# Tuning an antibody against a T9SS type A sorting domain

The target is a T9SS type A sorting domain-containing protein from a Saprospiraceae bacterium, possibly just one domain of it.

Target sequence: MPLSVEKNLIINGKLIIYPNPASNEIYIKNYFGPISVFDQLSRNCLKTEGNSVDLSELPNGLYLVKTSVGIGKIILNR

The binder is an antibody Fv, numbered sequentially along each chain. Residues marked VH or VL are the antibody's, and unmarked ones are the target's.

Starting design: VH: QVQLQQSGPELVRPGVSVKISCKGSGYSSNRENFHWVKQSHAESLEWIGVIEPKNGLENYNQKFKDKATMTVDISSSTAYLELARLTSEDSAIYYCARGAQLNIHLAYWGQGTLVTVSS VL: DIVMTQTPKFLLVSAGDKVTITCKASQSIDDDLTWYQQKPGQSPKLLIYYPNKRAAGVPDRFTGSGYGTDFTFTISTVQAEDLAVYFCQQSYHVERTFGGGTKVEIK

Predicted starting complex, target first:
């Protein structure tokens, strides 16, 4: 398989994450696997595995959710 | 305190199935997933898959998709790995493993279950 | 599949020597790299994760480093009890993969 095809699939992947804005927990549509959450300073705040992420210990703000199949932005507003 | 106790060794004939178990204790929640790993030789670890106890969500290594079936019984905190249509290539030690809370690296491992397929 | 190429396959060293093991991923796995130790007759044991954090109770002679595709595991002064097979593993992708292992023997 050519590298450009794999790279394009990864780059073009977009996660559907809900609810957004979020208050405590988010869900990733059609995904089960490793999940990383980064803050606005690009710090890795959480690494977990699942279909959802518990954000209850994070401060309000903008976060990037990254997986091997895509990325998404969320707003945490409690 | 976290312990993973696997079922005993299996000596079976080709063509049959085997189901091995992994009983967890010391965990407090449904957040710790069960992983299964095959070891054919001292320098060969192969990840089989992962199953989430509460919702039954799972991922398989594609190599094992038609060979292995993972299940979990939440009430007994026991995970199962069923291996179908066994051949000599399935002879191996099979491990279950789990992460620590909120981590995906495999911190806890069972003692392993030896499966021997003899003709 | 993310292929993890682990080198060398075998090391024969003296007690007190430095051991260096390399793991190369076929694509970026960010920092999602873990090192396991398996002593003869035992289950694998978690040593290092993400890729420079030591698990509880792991001596500080064991260190890890790297990011992206190139990762290094080091035993600064190897001891007789470190005789084992060492494996790297990526946990970036939904399908995890292990490296091929490095057998370390002490003469």
């Amino acid at each position: 398989m050519p590298l450009s095809v794999e790279k394009n699939l990864i780059i073009n992947g977009k996660l559907i994450i809900y609810p957004n804005p979020a208050s405590n927990e988010i869900y990733i549509k059609n995904y089960f696997g490793p999940i990383s959450v980064f803050d606005q300073l690009s710090r890795n705040c959480l690494k977990t595995e699942g279909n959802s992420v518990d954000l209850s210990e994070l401060p309000n703000g903008l976060y990037l959710v990254k997986t091997s199949v895509g990325i998404g932005k969320i707003i945490l507003n409690r | 305190q976290v312990q993973l106790q696997q079922s005993g060794p299996e000596l079976v004939r080709p063509g049959v199935s085997v189901k091995i178990s992994c009983k967890g204790s010391g965990y407090s929640s449904n957040r710790e997933n069960f992983h299964w790993v095959k070891q054919s030789h001292a320098e060969s670890l192969e990840w089989i898959g992962v199953i989430e106890p509460k919702n039954g969500l799972e991922n398989y290594n594609q190599k094992f998709k038609d060979k292995a079936t993972m299940t979990v019984d939440i009430s007994s905190s026991t995970a199962y790995l069923e291996l179908a249509r066994l051949t000599s290539e399935d002879s191996a030690i099979y491990y279950c493993a789990r992460g620590a809370q909120l981590n995906i690296h495999l911190a806890y491992w069972g003692q392993g279950t030896l499966v021997t397929v003899s003709s | 599949d993310i292929v993890m190429t682990q080198t060398p396959k075998f090391l024969l060293v003296s007690a007190g020597d430095k051991v260096t093991i390399t793991c190369k991923a076929s694509q970026s796995i960010d920092d999602d790299l873990t090192w396991y130790q398996q002593k003869p007759g035992q289950s694998p044991k978690l040593l290092i994760y993400y890729p420079n954090k030591r698990a509880a109770g792991v001596p500080d002679r064991f260190t890890g480093s790297g990011y992206g595709t190139d990762f290094t595991f080091t035993i600064s002064t190897v001891q007789a009890e470190d005789l084992a097979v060492y494996f790297c593993q990526q946990s970036y992708h939904v399908e995890r993969t292990f490296g091929g292992g490095t057998k370390v023997e002490i003469k």

The site spans strands bearing P34, K47, T48, E49 and K66, and loops bearing Y31, F32, N51 and S68. Initially, E49 hydrogen-bonds with VH N33 and VH H35 and forms a salt bridge with VL R96. VL D31 and VL D32 pair with K47, VL D30 pairs with K66, and CDR-H2 rests against F32.

Every structure and binding outcome here comes from computation, not experiment. Each candidate is compared with the parent, the best design so far.

## VH L102→F

What does an aromatic ring do here in CDR-H3? The modelled interaction gets weaker. Leucine and phenylalanine both only graze K47, but elsewhere VH N59 loses its hydrogen bond to the F32 backbone, VL R96 leaves P34, and VL V94 moves from Y31 to G33. The cost seems indirect.

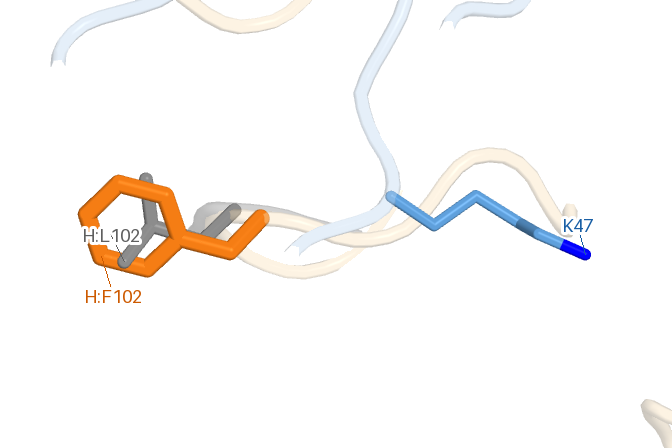
VH L102→F near K47, with the old side chain gray, the new one orange and target residues blue. These views use one predicted model apiece and draw its polar contacts as dashes; the discussion ignores those that don't recur across predictions.

## VH N33→F

Can phenylalanine replace asparagine in CDR-H1? The modelled interaction weakens. The ring lies against F32, E49 and G50, but neither it nor VH H35 now hydrogen-bonds to E49. Despite a new salt bridge from VH R31 to E25, nonpolar contact is apparently a poor trade beside this carboxylate.

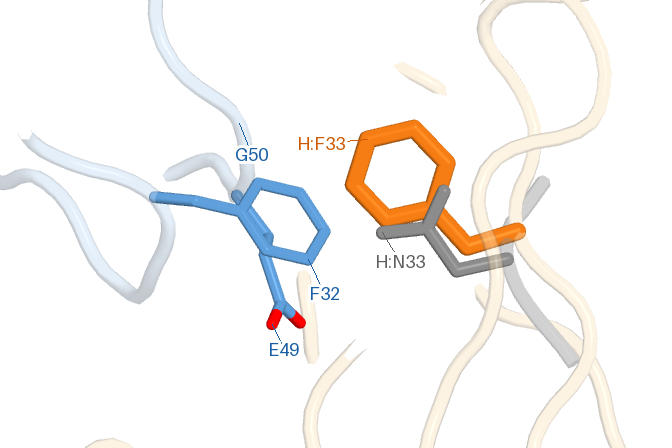
VH N33→F with F32, E49 and G50.

## VH N59→L

How does a similarly sized nonpolar residue fare in CDR-H2? The modelled interaction becomes far weaker. Asparagine both touches F32 and hydrogen-bonds to its backbone, whereas the leucine candidate has no dependable pose. Leucine's side chain cannot form that bond, which may explain part of the drop.

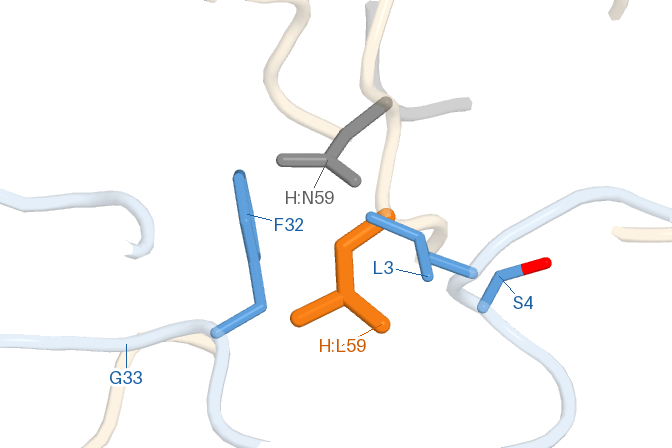
VH N59→L near F32 and G33.

## VH N33→F + VL D32→L + VL K53→N

What happens when VL mutations accompany the CDR-H1 phenylalanine? The modelled interaction weakens sharply, and the antibody cannot be placed reliably. The mutations remove a hydrogen-bond partner of E49 and, in CDR-L1, an acidic partner of K47; VL K53 in CDR-L2 has no consistent contact to lose. Phenylalanine alone costs less, so the VL pair probably adds damage.

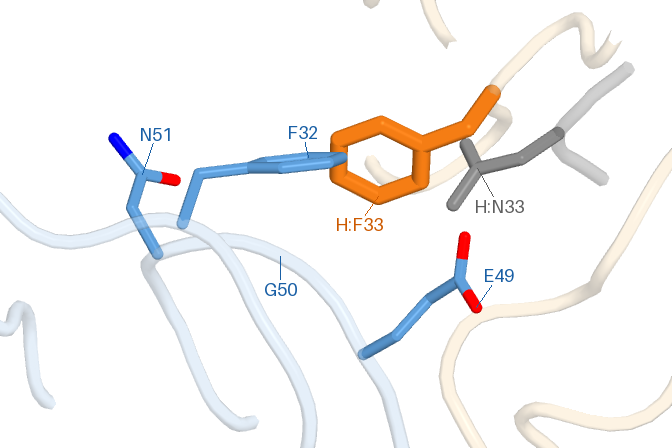
VH N33→F with F32, E49, G50 and N51.

## VH N33→E

Would an acid suit this position? The modelled interaction is much weaker, leaving the pose uncertain. Asparagine can donate a hydrogen bond to E49, while glutamate brings a negative charge toward another, so repulsion is a likely cause.

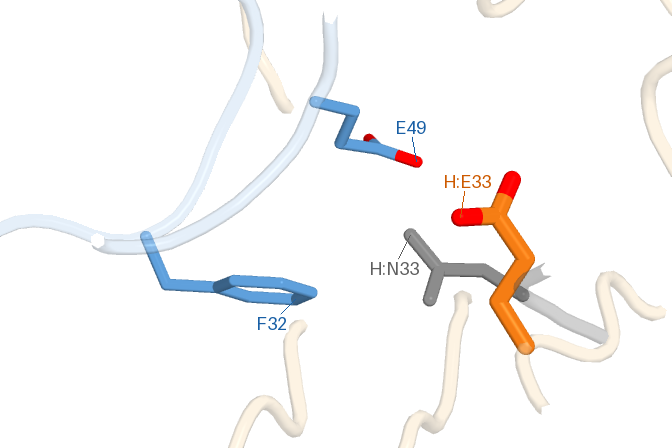
VH N33→E laid onto the parent's pose, beside F32 and E49.

## VH I104→E + VL D31→E + VL Y50→N

What follows from this more polar combination? The modelled interaction gets far weaker, and no convincing pose emerges. In the parent, VH I104 of CDR-H3 covers P34, T48 and E49, while VL D31 and VL Y50 of CDR-L2 engage K47. An acid near E49 is suspect, but lengthening the aspartate or removing the ring could also matter.

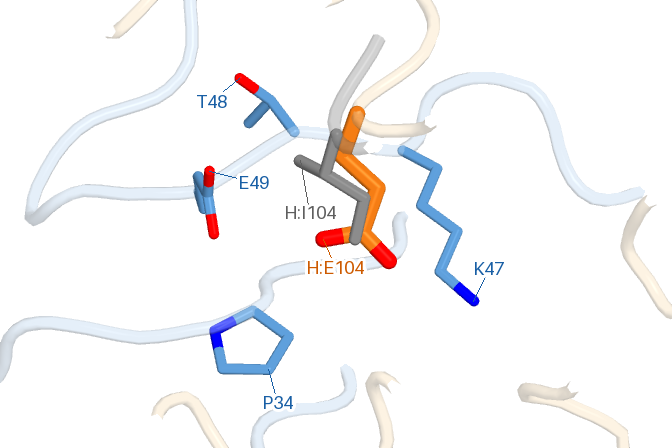
VH I104→E with P34, K47, T48 and E49.

## VL V94→I

Does one extra carbon matter in CDR-L3? It does: the modelled interaction weakens greatly. Valine sits against Y31, but isoleucine meets F32, G33 and E49 in a shifted pose. VH L102 gains contacts with T48 and the E49 backbone, while VH N33, VH H35 and VH N59 lose their hydrogen bonds. That rearrangement seems more telling than size itself.

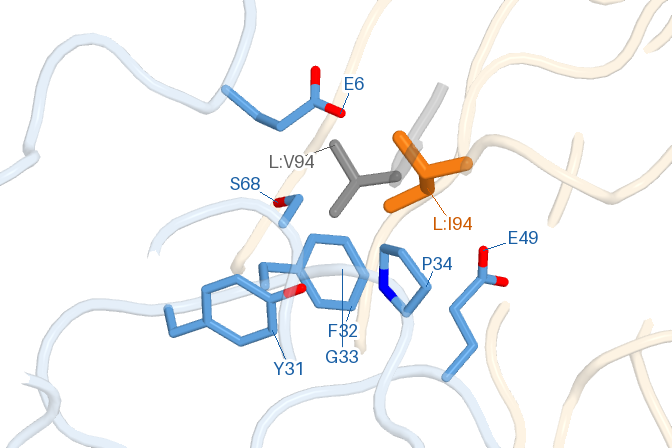
VL V94→I with Y31, F32, G33 and E49.

## VH I104→R

How about a long, positive side chain in CDR-H3? The modelled interaction gets weaker. Arginine keeps P34 and T48, trades E49 for K47, and hydrogen-bonds to S36 and the backbones of I35 and T48. However, the pose moves, parting VH N33 and VH H35 from E49 and VH L57 from N51. The new bonds apparently cannot repay those losses.

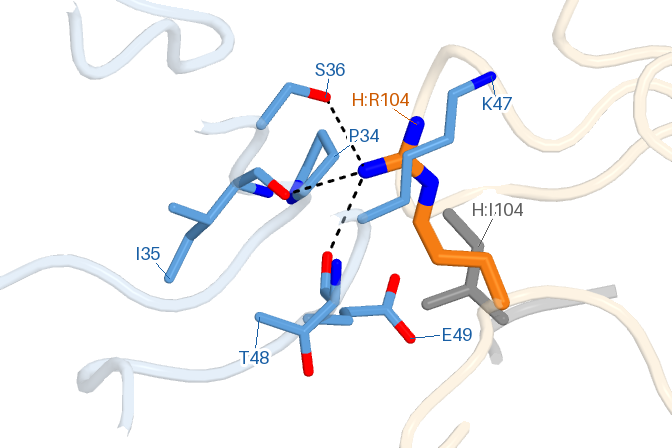
VH I104→R with P34, I35, S36, K47, T48 and E49.

## VL V94→Y

Is there room for tyrosine in CDR-L3? The modelled interaction stays about the same. The ring contacts V69 instead of Y31, and VL H93 settles against S68. One contact seems to substitute for another, so bulk alone cannot explain the isoleucine result.

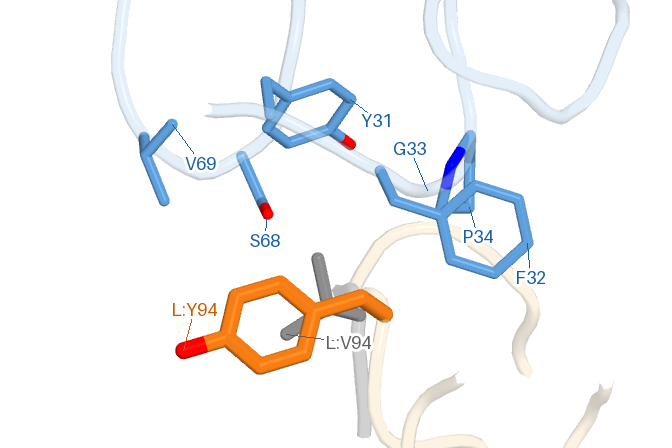
VL V94→Y with Y31, S68 and V69.

## VH H35→R

What does a full positive charge bring to CDR-H1? The modelled interaction hardly changes. The hydrogen bond to E49 becomes a salt bridge, but VH N59 loses its bond to F32, VL R96 leaves P34, and neighbouring contacts reshuffle. Gains and losses may cancel.

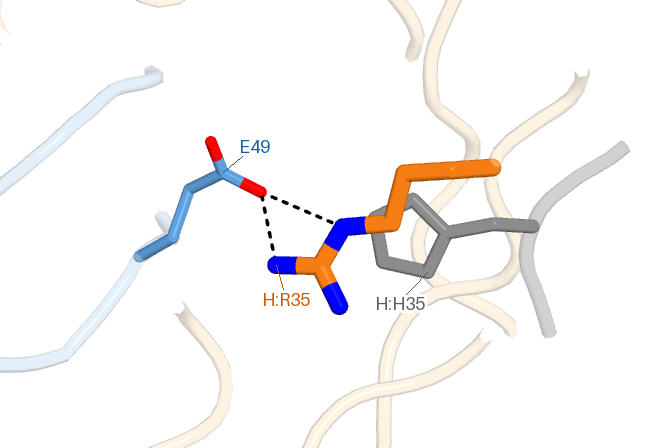
VH H35→R beside E49.

## VH L57→N

Does this CDR-H2 residue need to be hydrophobic? The modelled interaction holds roughly steady. Asparagine keeps leucine's contact with F32 and gives up N51, which suggests that touching N51 contributes little.

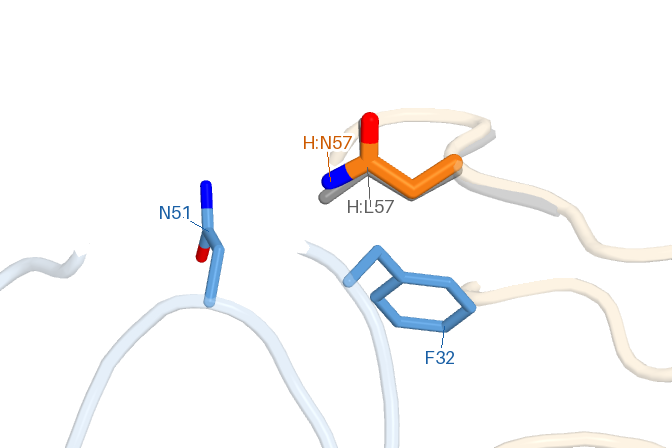
VH L57→N with F32 and N51.

## VL H93→D

What happens with aspartate in CDR-L3? The modelled interaction gets stronger, and this candidate becomes the parent. Histidine only brushes P34 and S68, whereas aspartate hydrogen-bonds to S68. VH L102 also gains a backbone-to-backbone hydrogen bond with E49. A short acceptor plausibly suits the serine, turning a loose contact into a specific one.

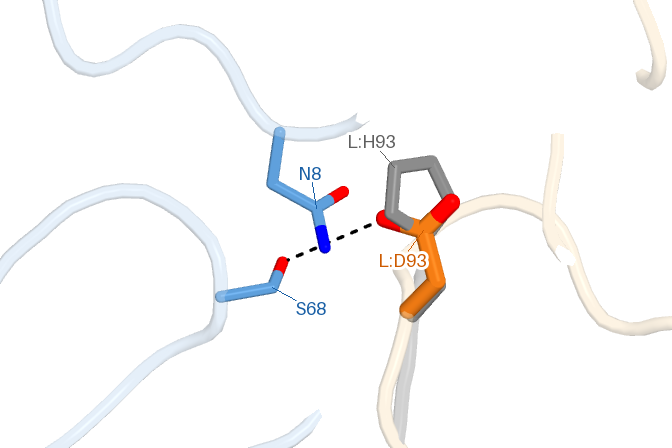
VL H93→D with N8 and S68.

## VH L102→Y + VH I104→L + VL V94→R

What comes of changing CDR-H3 and CDR-L3 together? The modelled interaction strengthens, making this the new parent, with VL D93 retained. VH L104 covers P34, T48 and E49 as isoleucine does, and VL R94 extends the Y31 contact to F32. VH Y102 merely skims K47, T48 and D54, without leucine's backbone bonds to T48 and E49, and VH H35 loses its bond to E49. Broader coverage of the aromatic loop may help, but no mutation can be credited individually.

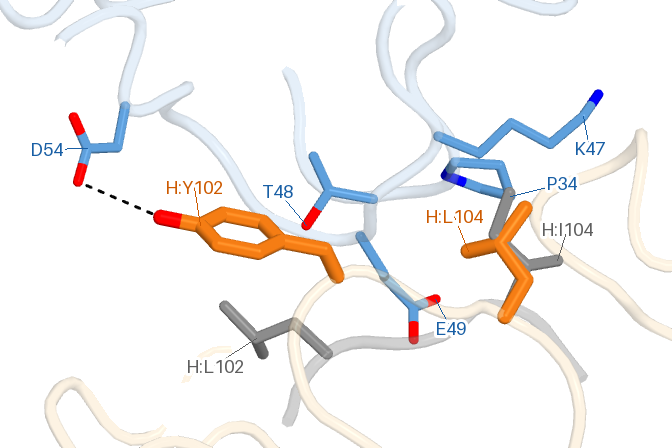
VH I104→L + VH L102→Y with P34, K47, T48, E49 and D54.

## VH E52→S

Can a small, neutral residue serve in CDR-H2? The modelled interaction is essentially unchanged, so the parent stays. Serine touches F32 just as glutamate does. VH H35 regains E49, VH N33 bonds to the E49 backbone, and VH K54 pairs with E25. The contacts do not explain why these additions bring no benefit.

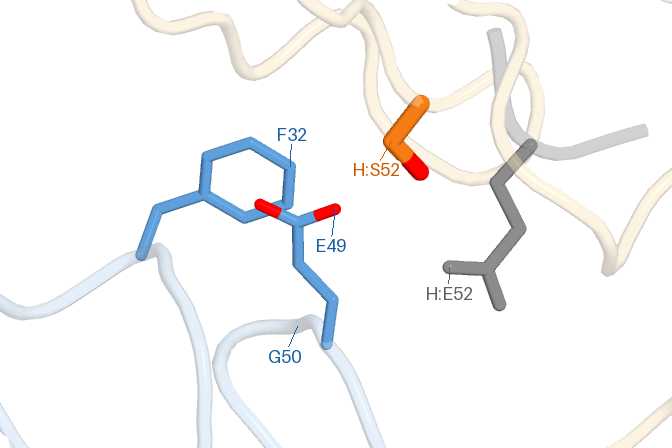
VH E52→S with F32, E49 and G50.

## VH L57→F

Does CDR-H2 respond to an aromatic ring here? The modelled interaction remains much as before. Phenylalanine meets F32 and N51, like leucine. Taken with the asparagine candidate, this suggests a tolerant position.

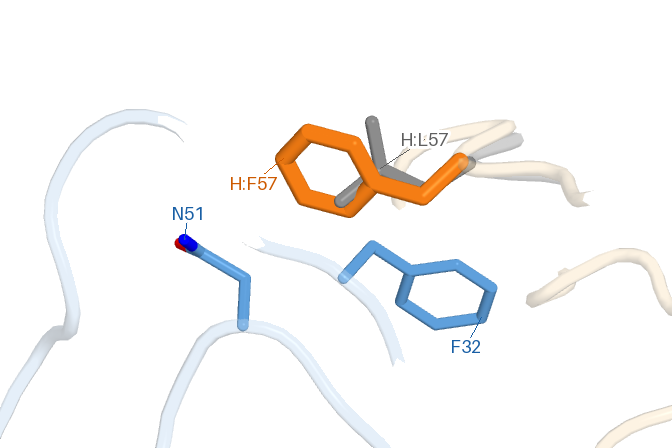
VH L57→F with F32 and N51.

## VH L104→F + VL D31→E + VL Y50→F

How do these fairly conservative mutations combine? The modelled interaction gets weaker. VH F104 touches K47 instead of P34, T48 and E49, and VH V50 also leaves E49. VL E31 exchanges the K47 salt bridge for a hydrogen bond to N44, while VL F50 stays against K47. Lost packing and lost charge pairing are both plausible causes.

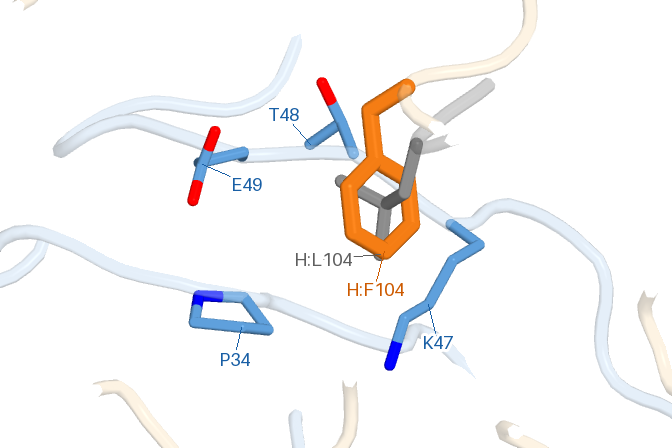
VH L104→F with P34, K47, T48 and E49.

## VH N33→W + VH L104→F + VL D30→E

What if all of these side chains grow? The modelled interaction is far weaker, with no trustworthy pose. The mutations alter the parent's hydrogen bond to E49, its packing over P34, T48 and E49, and its salt bridge to K66. Crowding around E49 is possible, though the effects cannot be separated.

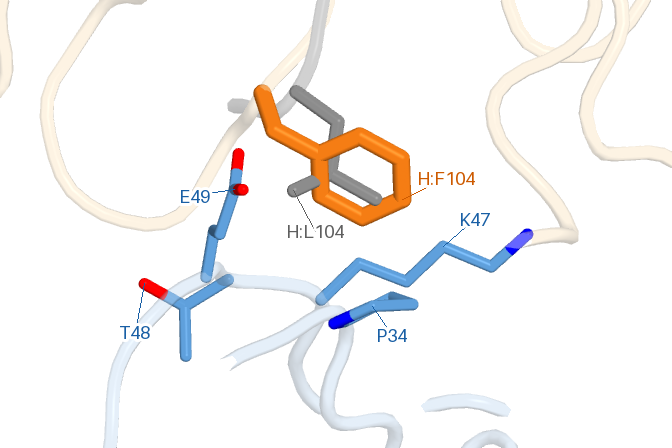
VH L104→F shown against P34, K47, T48 and E49.

## What the target wants

The best design carries VH L102→Y + VH I104→L + VL H93→D + VL V94→R. Its modelled interaction is far stronger than the starting design's, and its interface is predicted with confidence.

Final design: VH: QVQLQQSGPELVRPGVSVKISCKGSGYSSNRENFHWVKQSHAESLEWIGVIEPKNGLENYNQKFKDKATMTVDISSSTAYLELARLTSEDSAIYYCARGAQYNLHLAYWGQGTLVTVSS VL: DIVMTQTPKFLLVSAGDKVTITCKASQSIDDDLTWYQQKPGQSPKLLIYYPNKRAAGVPDRFTGSGYGTDFTFTISTVQAEDLAVYFCQQSYDRERTFGGGTKVEIK

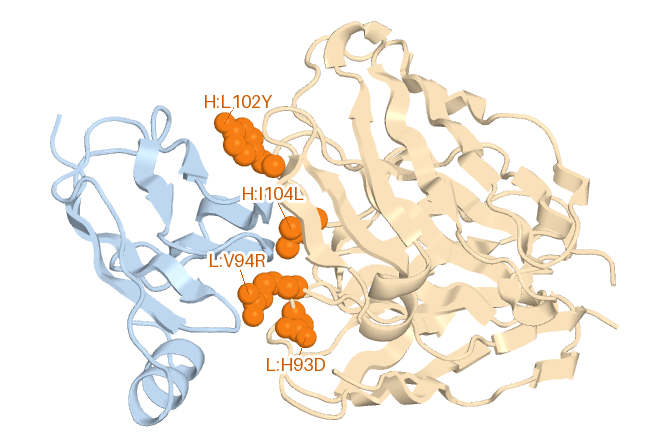
The whole final complex, with the target pale blue, the binder pale orange and mutated side chains as orange spheres.

The predictions favor a small hydrogen-bond donor, VH N33, and a positive charge, VL R96, beside E49, with leucine or isoleucine at VH 104 covering P34, T48 and E49. They favor asparagine at VH 59 for the F32 backbone and aspartate at VL 93 for S68, the only gain traced to a single mutation. VL R94 against Y31 and F32 is supported as part of a combination.

The best models also keep aspartates at VL 30, 31 and 32 facing K66 and K47, and VL Y50 against K47, although these positions change only alongside others. VH 35, 52 and 57 appear more forgiving.

The predictions argue against an aromatic or acidic residue at VH 33, leucine at VH 59, arginine at VH 104, and isoleucine at VL 94 or phenylalanine at VH 102 as lone mutations. Above all, they disfavor new contacts that come at the cost of shifting the pose and breaking the hydrogen bonds around E49.